# A minibinder for the Tat pathway signal sequence domain protein from Lactobacillaceae

Target: MTLKNSLLIGTTALALGMVSGVSKPVNGQAATFSHYIRSHVWIRTTDGTQGGYHDKTTFTNRTATVRDKYLGTQVWRFYNLRKTNSRTYYANFRTINHGKKYPVKIQLRSKNTIWLVHKHFWHLKGNYTGNSNFGAVIFKRA

Starting binder: MSRREKEEIIDALEFFLELGEIKRARERVRYVLEYRARRRGVTPEEIERMTASELVSLVREIIAEA

Folding the sequences together gives this model.
Amino acid sequence: MTLKNSLLIGTTALALGMVSGVSKPVNGQAATFSHYIRSHVWIRTTDGTQGGYHDKTTFTNRTATVRDKYLGTQVWRFYNLRKTNSRTYYANFRTINHGKKYPVKIQLRSKNTIWLVHKHFWHLKGNYTGNSNFGAVIFKRA
Amino acid sequence: MSRREKEEIIDALEFFLELGEIKRARERVRYVLEYRARRRGVTPEEIERMTASELVSLVREIIAEA
């Protein structure tokens, strides 16, 4: 049996009919980051800055604390964090309070790898092998 | 190119710049130049010297012309 939430593809039109009269969210349940993600330190590896990678990142229930050698400590916030399966979350993401929100997907790709992916690149599902990790900000477990 | 697509291109570029993903941002600008607007006068070396503001302005200019 596959996961039930993958069976509720909901937004095809319906001319509305009514879709059964029940508006089920098909995109996951309100969530916090898993204990596994929160219990490890993660290092961003896709940083293009001179002199190295961004420094260590730790996750809380709905935030990430990022320690950057040059910019100091920042707290990134994931609003409306929702989990669609054991490895995949969606959120509205901000790097600073009152800053611009970005719709993102956060995926635990393996025990050692997290991807942060802007909505613009969501259609590149899973198959990054040809062009690898195009569009993903990548964190490796320390 | 629709207004939504133009806004999405800028949004993704701003996302990378805000996160300090400068290589991703430059790759995004090159993609826009090469595949969406076919503008070939800007060299890779020029892109590498641009500030975040210059990268956004360049892409906005190119998209507005399309």
């Amino acid at each position: 049996m596959t996961l039930k939430n993958s069976l509720l593809i909901g937004t095809t039109a319906l001319a509305l009919g009514m879709v059964s009269g029940v508006s089920k969210p098909v995109n996951g349940q309100a969530a916090t980051f898993s204990h596994y993600i929160r219990s490890h330190v993660w290092i961003r590896t896709t940083d293009g800055t001179q002199g190295g990678y961004h420094d260590k990142t730790t996750f809380t229930n709905r935030t990430a604390t990022v320690r950057d050698k040059y910019l100091g400590t920042q707290v990134w916030r994931f609003y409306n964090l929702r989990k669609t399966n054991s490895r995949t979350y969606y959120a509205n993401f901000r790097t600073i309070n009152h800053g611009k929100k970005y719709p993102v997907k956060i995926q635990l790709r393996s025990k050692n790898t997290i991807w942060l992916v802007h909505k613009h690149f969501w259609h590149l599902k899973g198959n990054y092998t040809g062009n690898s990790n195009f569009g993903a900000v990548i964190f490796k477990r320390a | 190119m629709s207004r939504r697509e133009k806004e999405e291109i800028i949004d993704a570029l701003e996302f990378f710049l805000e996160l300090g993903e400068i290589k991703r941002a430059r790759e995004r600008v090159r993609y826009v130049l090469e595949y969406r607007a076919r503008r070939r006068g800007v060299t890779p070396e020029e892109i590498e010297r641009m500030t975040a503001s210059e990268l956004v302005s360049l892409v906005r200019e190119i998209i507005a012309e399309a």

All structures and outcomes here are computed predictions, with no measurements behind them.

## The binder's first helix and adjoining loop

Is the binder mutant with Glu8 to Met and Glu21 to Thr predicted to improve on the starting design?

Result: No, it is a large step backward, with no reliable bound structure. Glu8 originally rests against target His120, while Glu21, in the loop, forms a salt bridge with target Arg44 and hydrogen-bonds to target Thr46. Threonine cannot supply that charge, which may contribute.

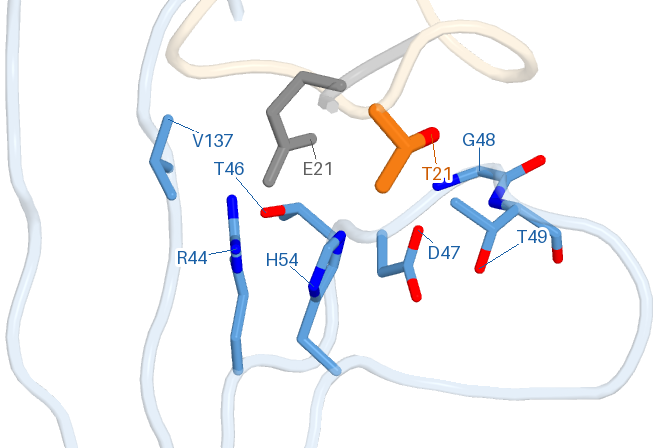
Glu21 to Thr, overlaid on the earlier pose near target Arg44 and Thr46, with the old side chain gray, the new orange and target residues blue. Each close-up shows one of several predicted models, with close polar atoms joined by dashes; only those that persist from model to model count as bonds in the text.

Do Phe15 to Ile and Phe16 to Glu improve predicted recognition of the target?

Result: No, recognition worsens sharply, and the binder's placement becomes uncertain. Phe15 normally lies against target Phe93, Tyr102, Val104, Leu116, His118 and Val137, and Phe16 against target Phe121 and Gly135. This largely nonpolar surface probably suits two rings better than a smaller side chain and an acid.

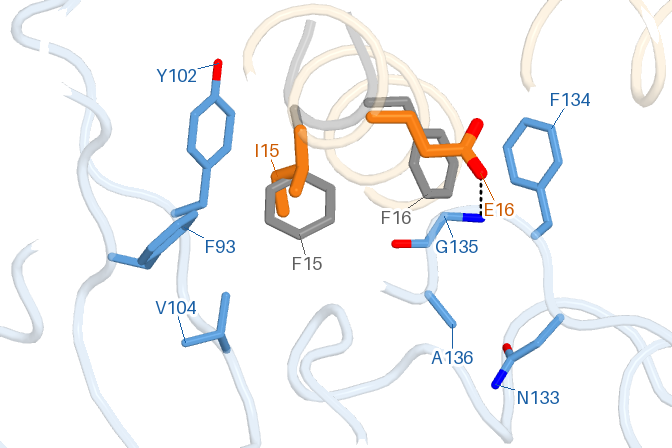
Phe15 to Ile and Phe16 to Glu, near target Phe93, Tyr102 and Gly135.

Are Leu19 to Asn and Arg24 to Glu positive, negative or null for predicted affinity?

Result: Strongly negative, most likely, and no dependable complex emerges. Leu19 ordinarily touches target Trp76 and Phe93, while Arg24, in the second helix, hydrogen-bonds to the backbone of target Ala136. A polar amide beside aromatic rings and a reversed charge are both plausible costs.

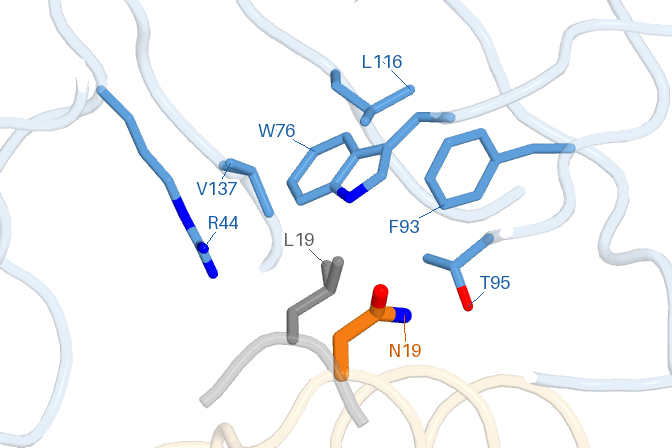
Leu19 to Asn, near target Arg44, Trp76 and Phe93.

## The interface along both helices

What are Glu18 to Ala and Val32 to Tyr predicted to do to the interaction?

Result: They tighten it, and both carry forward in the running best. Ala18 gives up glutamate's hydrogen bonds to target Thr95 and Tyr102 and only grazes them. Tyr32 brushes target His120 from the second helix, where valine had no steady contact. These contacts do not explain the gain, and neither replacement can be credited alone.

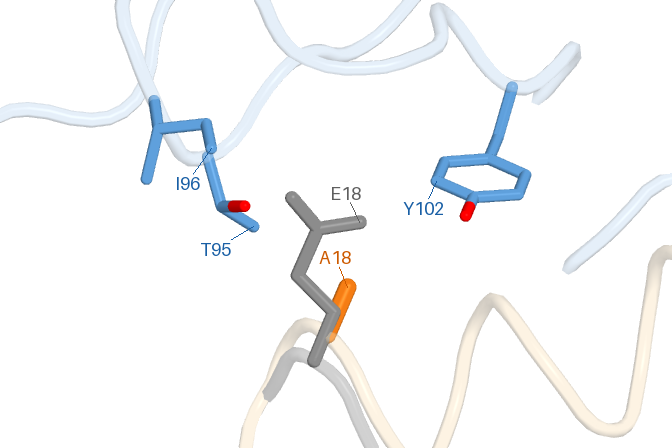
Glu18 to Ala, near target Thr95 and Tyr102.

Would the mutant with Arg24 to Ser and Glu27 to Gln be preferred for engaging the target?

Result: No, the running best is predicted to bind better. Position 24 switches its hydrogen bond from the backbone of target Ala136 to that of Asn133, and position 27 moves from target Ser132 to Phe134. Binder Glu8 and Ala12 lose target His120. New contacts from binder Ile9 and Arg28 apparently fail to compensate.

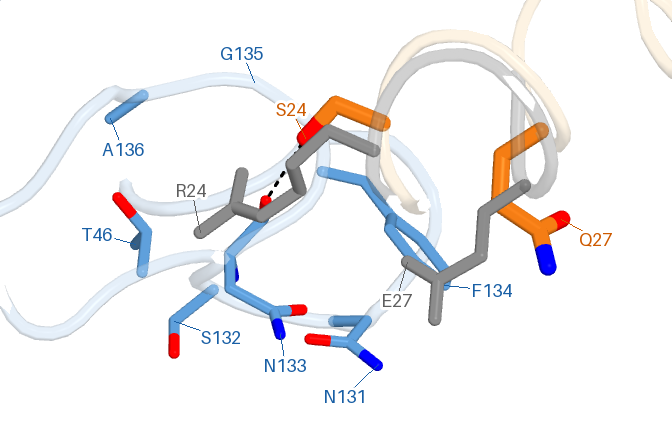
Arg24 to Ser and Glu27 to Gln, near target Ser132, Asn133, Phe134 and Ala136.

Is the mutant with Asp11 to Tyr and Glu27 to Asp predicted to be an improvement?

Result: No, it falls far behind and has no trustworthy pose. In the running best, Asp11 forms a salt bridge with target Lys100 and hydrogen-bonds to target His118. Tyrosine removes the charge and adds bulk, while the shorter Asp27 may no longer reach target Ser132.

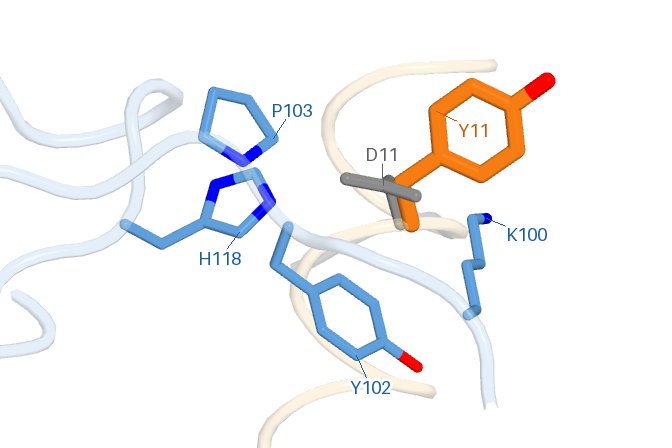
Asp11 to Tyr, overlaid on the earlier pose near target Lys100 and His118.

## The loop facing target Arg44

Do Glu21 to Leu and Arg39 to Asp confer better predicted recognition?

Result: No, recognition is much worse. Leu21 touches target Gln50 and Val137 but loses glutamate's polar bonds to target Arg44, Thr46 and the Asp47 backbone, probably a poor exchange. Binder Glu8 also loses target His120. Position 39, in a later binder loop, has no steady target contact before or after.

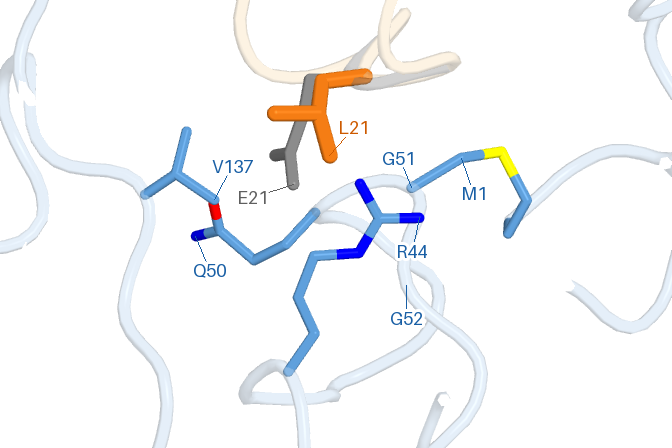
Glu21 to Leu near target Arg44, Gln50 and Val137, with the old binder overlaid on the new pose.

How do Glu21 to Val and Glu27 to Asp rate for predicted affinity?

Result: Strongly negative, most likely, with the binding geometry unresolved. Valine cannot reproduce glutamate's pairing with target Arg44, again suggesting a need for the acid. Shortening Glu27 beside target Ser132 could also contribute.

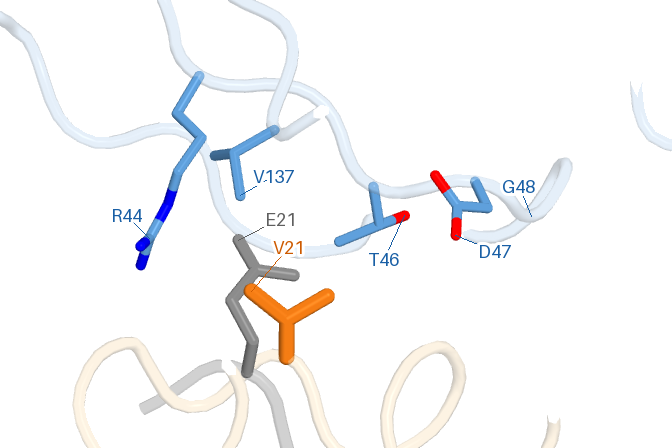
Glu21 to Val, near target Arg44 and Thr46.

## Helix contacts around target His118 and Ala136

How are Ile9 to Val and Arg24 to Asp expected to affect the interaction?

Result: They loosen it greatly, leaving no convincing pose. Ile9 only skims target His120 in the running best, whereas Arg24 touches target Ser132 and bonds to the target's Ala136 backbone. Aspartate lacks arginine's reach and hydrogen-bond donors, making it the likelier cause.

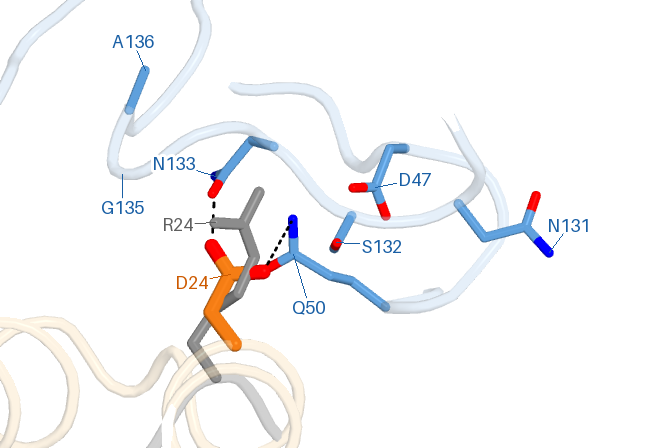
Arg24 to Asp, near target Ser132 and Ala136.

Would the mutant with Asp11 to Trp and Glu27 to Thr be preferred over the running best?

Result: No, the running best is predicted to bind far better, and the mutant cannot be placed reliably. Like tyrosine, tryptophan puts a large neutral ring where a small acid meets target Lys100 and His118. Any effect of Thr27 near target Ser132 cannot be separated out.

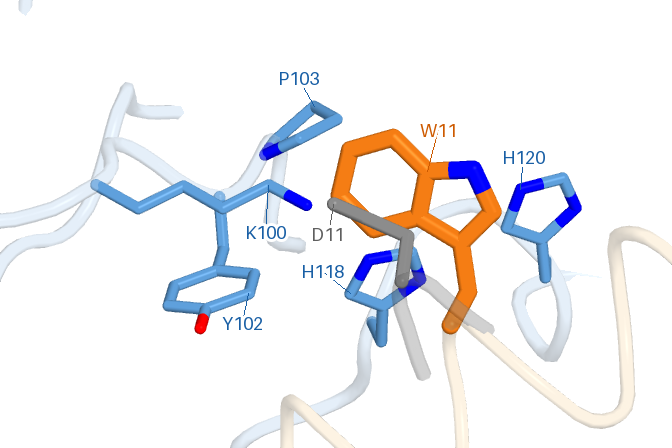
Asp11 to Trp, near target Lys100, Tyr102 and His118.

Are Phe16 to Asn and Glu27 to Gln predicted to improve the design?

Result: No, they are a major setback, and the bound arrangement is uncertain. Phe16 covers target Phe121, Gly135 and Val137 in the running best, a patch that small, polar asparagine probably fills poorly. Gln27 also removes a charge beside target Ser132.

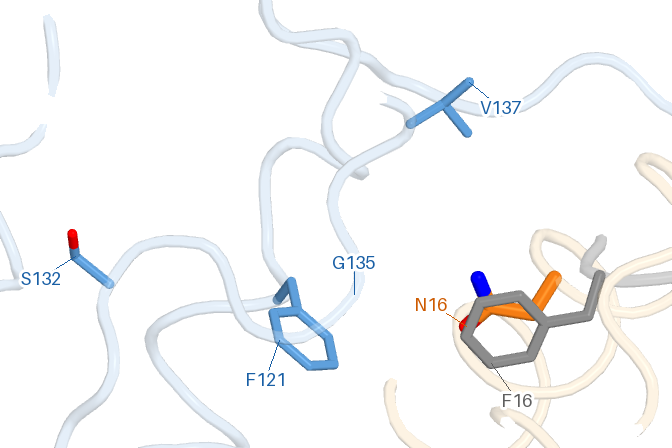
Phe16 to Asn, near target Phe121, Gly135 and Val137.

Do Ala12 to Pro and Phe15 to His improve modelled recognition?

Result: No, recognition deteriorates severely, with no well-defined complex. Ala12 normally nestles against target His118, His120 and Phe121, and proline may distort the helix there. Histidine keeps a ring at position 15 but may be too polar for target Phe93, Val104 and Leu116.

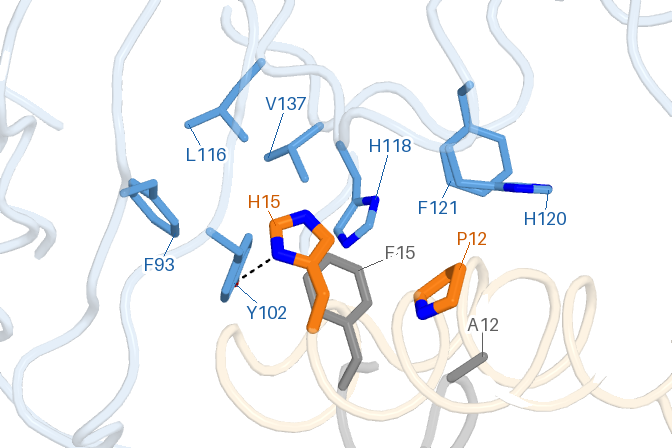
Ala12 to Pro and Phe15 to His, near target Phe93, His118 and Phe121.

Are Arg4 to Pro and Ile9 to Val positive, negative or null for computed affinity?

Result: Negative, most likely. Position 4 has no steady target contact in either design, and position 9 stays in glancing contact with target His120. The contacts offer no explanation, though both new residues may make the first helix less stable.

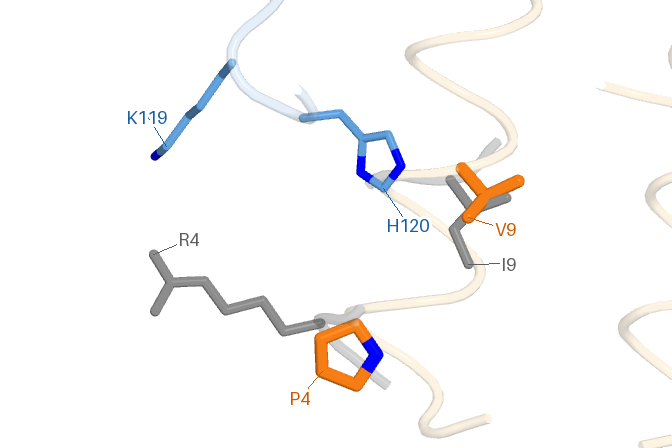
Arg4 to Pro and Ile9 to Val, with target Lys119 and His120.

## The loop and second helix

What do Leu19 to Glu and Glu21 to Leu do to the predicted interaction?

Result: They weaken it greatly, and no credible pose remains. The swap preserves composition but puts an acid where leucine meets target Trp76 and Phe93, and a hydrocarbon where glutamate meets target Arg44. The location of each kind of chemistry appears to matter.

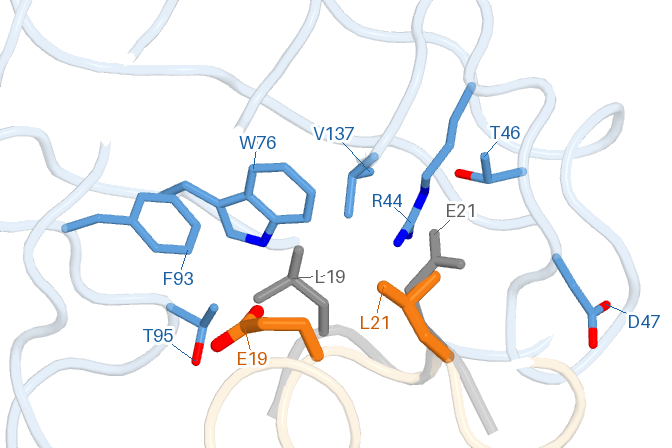
Leu19 to Glu and Glu21 to Leu, overlaid on the earlier pose near target Arg44, Trp76 and Phe93.

Would the mutant with Glu21 to Phe and Arg28 to His be preferred for engaging the target?

Result: No, predicted binding strongly favors the running best. Phe21 leans on target Arg44 and Val137 without glutamate's salt bridge or hydrogen bonds, suggesting that packing is no substitute. His28 only brushes target Phe121, against which arginine rested, and binder Glu8 loses target His120.

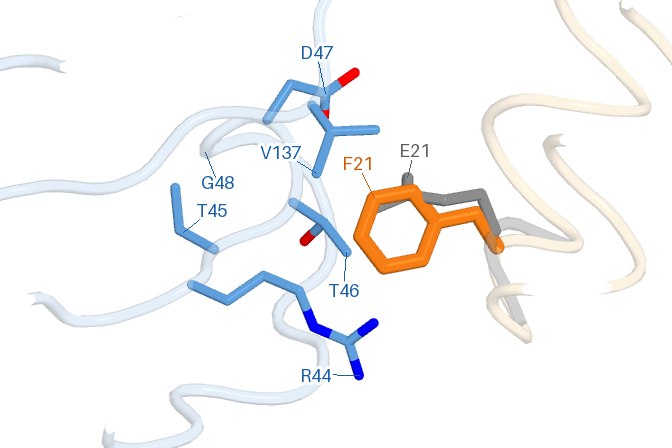
Glu21 to Phe, near target Arg44, Thr46 and Val137.

Is the mutant with Tyr35 to Arg and Arg39 to Asp predicted to be an improvement?

Result: Yes, a large one, and both replacements join the running best. Neither position 35, in the second helix, nor position 39, in the following loop, steadily touches the target before or after, so contacts do not explain this. Binder stability or charge distribution might. Asp39 also appeared in the much poorer mutant with Leu21, so it does not guarantee a gain.

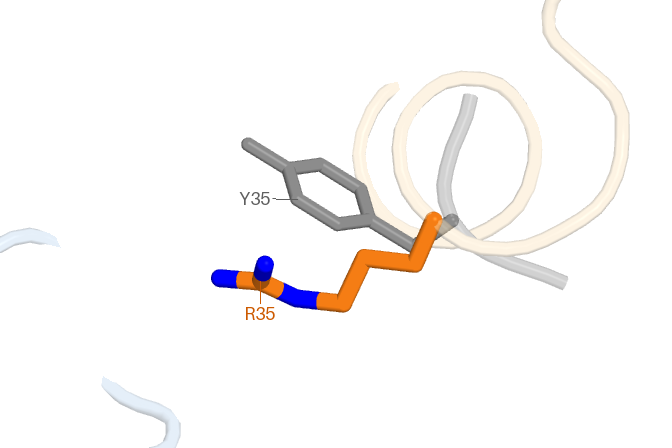
Tyr35 to Arg, with no target residue close enough to be drawn.

## The first helix and its surroundings

Do Glu8 to Asp and Ile22 to Met confer improved predicted recognition?

Result: No, recognition is about the same, and the running best stays. Asp8 keeps the hydrogen bond and packing with target His120, suggesting that either acid serves. Met22, in the second helix, settles against target Thr49, which isoleucine only grazed, while binder Arg28 loses target Phe134.

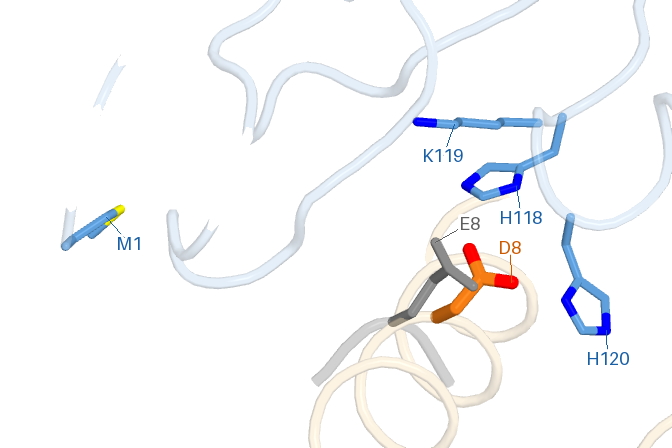
Glu8 to Asp, near target His118 and His120.

How do Phe16 to Gln and Ala18 to Leu rate for predicted affinity?

Result: Strongly negative, most likely. Gln16 loses target Phe121 and Val137 and scarcely reaches target Gly135. Leu18 makes fuller contact with target Thr95 and Tyr102, but the binder shifts, and its Glu8, Ala12 and Phe15 each lose an interaction. The Phe16 ring may help hold the whole helix in place.

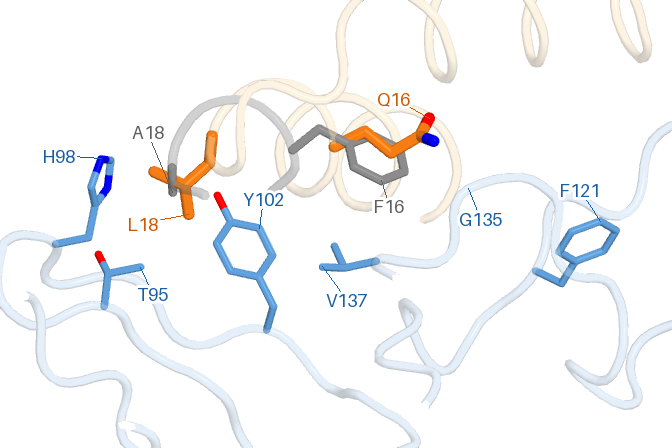
Phe16 to Gln and Ala18 to Leu, near target Thr95, Tyr102, Phe121 and Gly135.

## The whole interface

The overall best design carries Glu18 to Ala, Val32 to Tyr, Tyr35 to Arg and Arg39 to Asp. It is predicted to bind far better than the start, with a confidently modelled interface.

Final binder: MSRREKEEIIDALEFFLALGEIKRARERVRYYLERRARDRGVTPEEIERMTASELVSLVREIIAEA

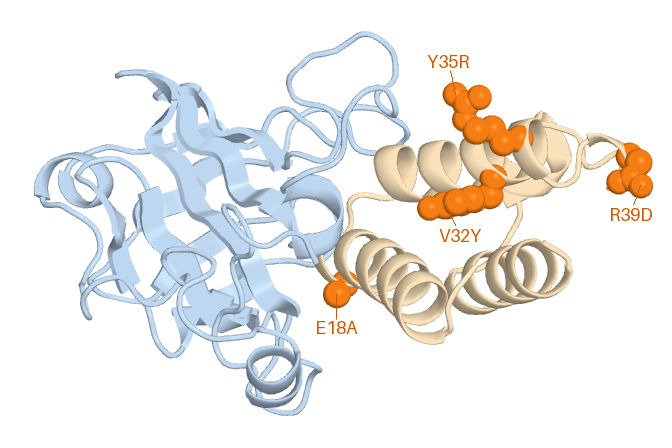
The final complex, with the target pale blue, the binder pale orange and side chains that differ from the start as orange spheres.

The predictions favor a helix with a nonpolar center: small Ala12 against target His118, His120 and Phe121, aromatic Phe15 on the patch around target Phe93 and Leu116, aromatic Phe16 on target Phe121 and Val137, and Leu19 beside target Trp76.

Around that center, they favor acids at binder positions 11 and 21, facing target Lys100 and Arg44, and arginine at binder position 24, reaching the target's Ala136 backbone. Binder Glu14 also pairs with target Lys100 but is never varied. Either acid appears acceptable at binder position 8.

The predictions disfavor polar residues in the center, proline in the first helix, and loss of the charged anchors. Since every mutant carries two replacements, these preferences are inferences. Both predicted gains keep the center and anchors intact and change positions at the edge of the interface or away from it.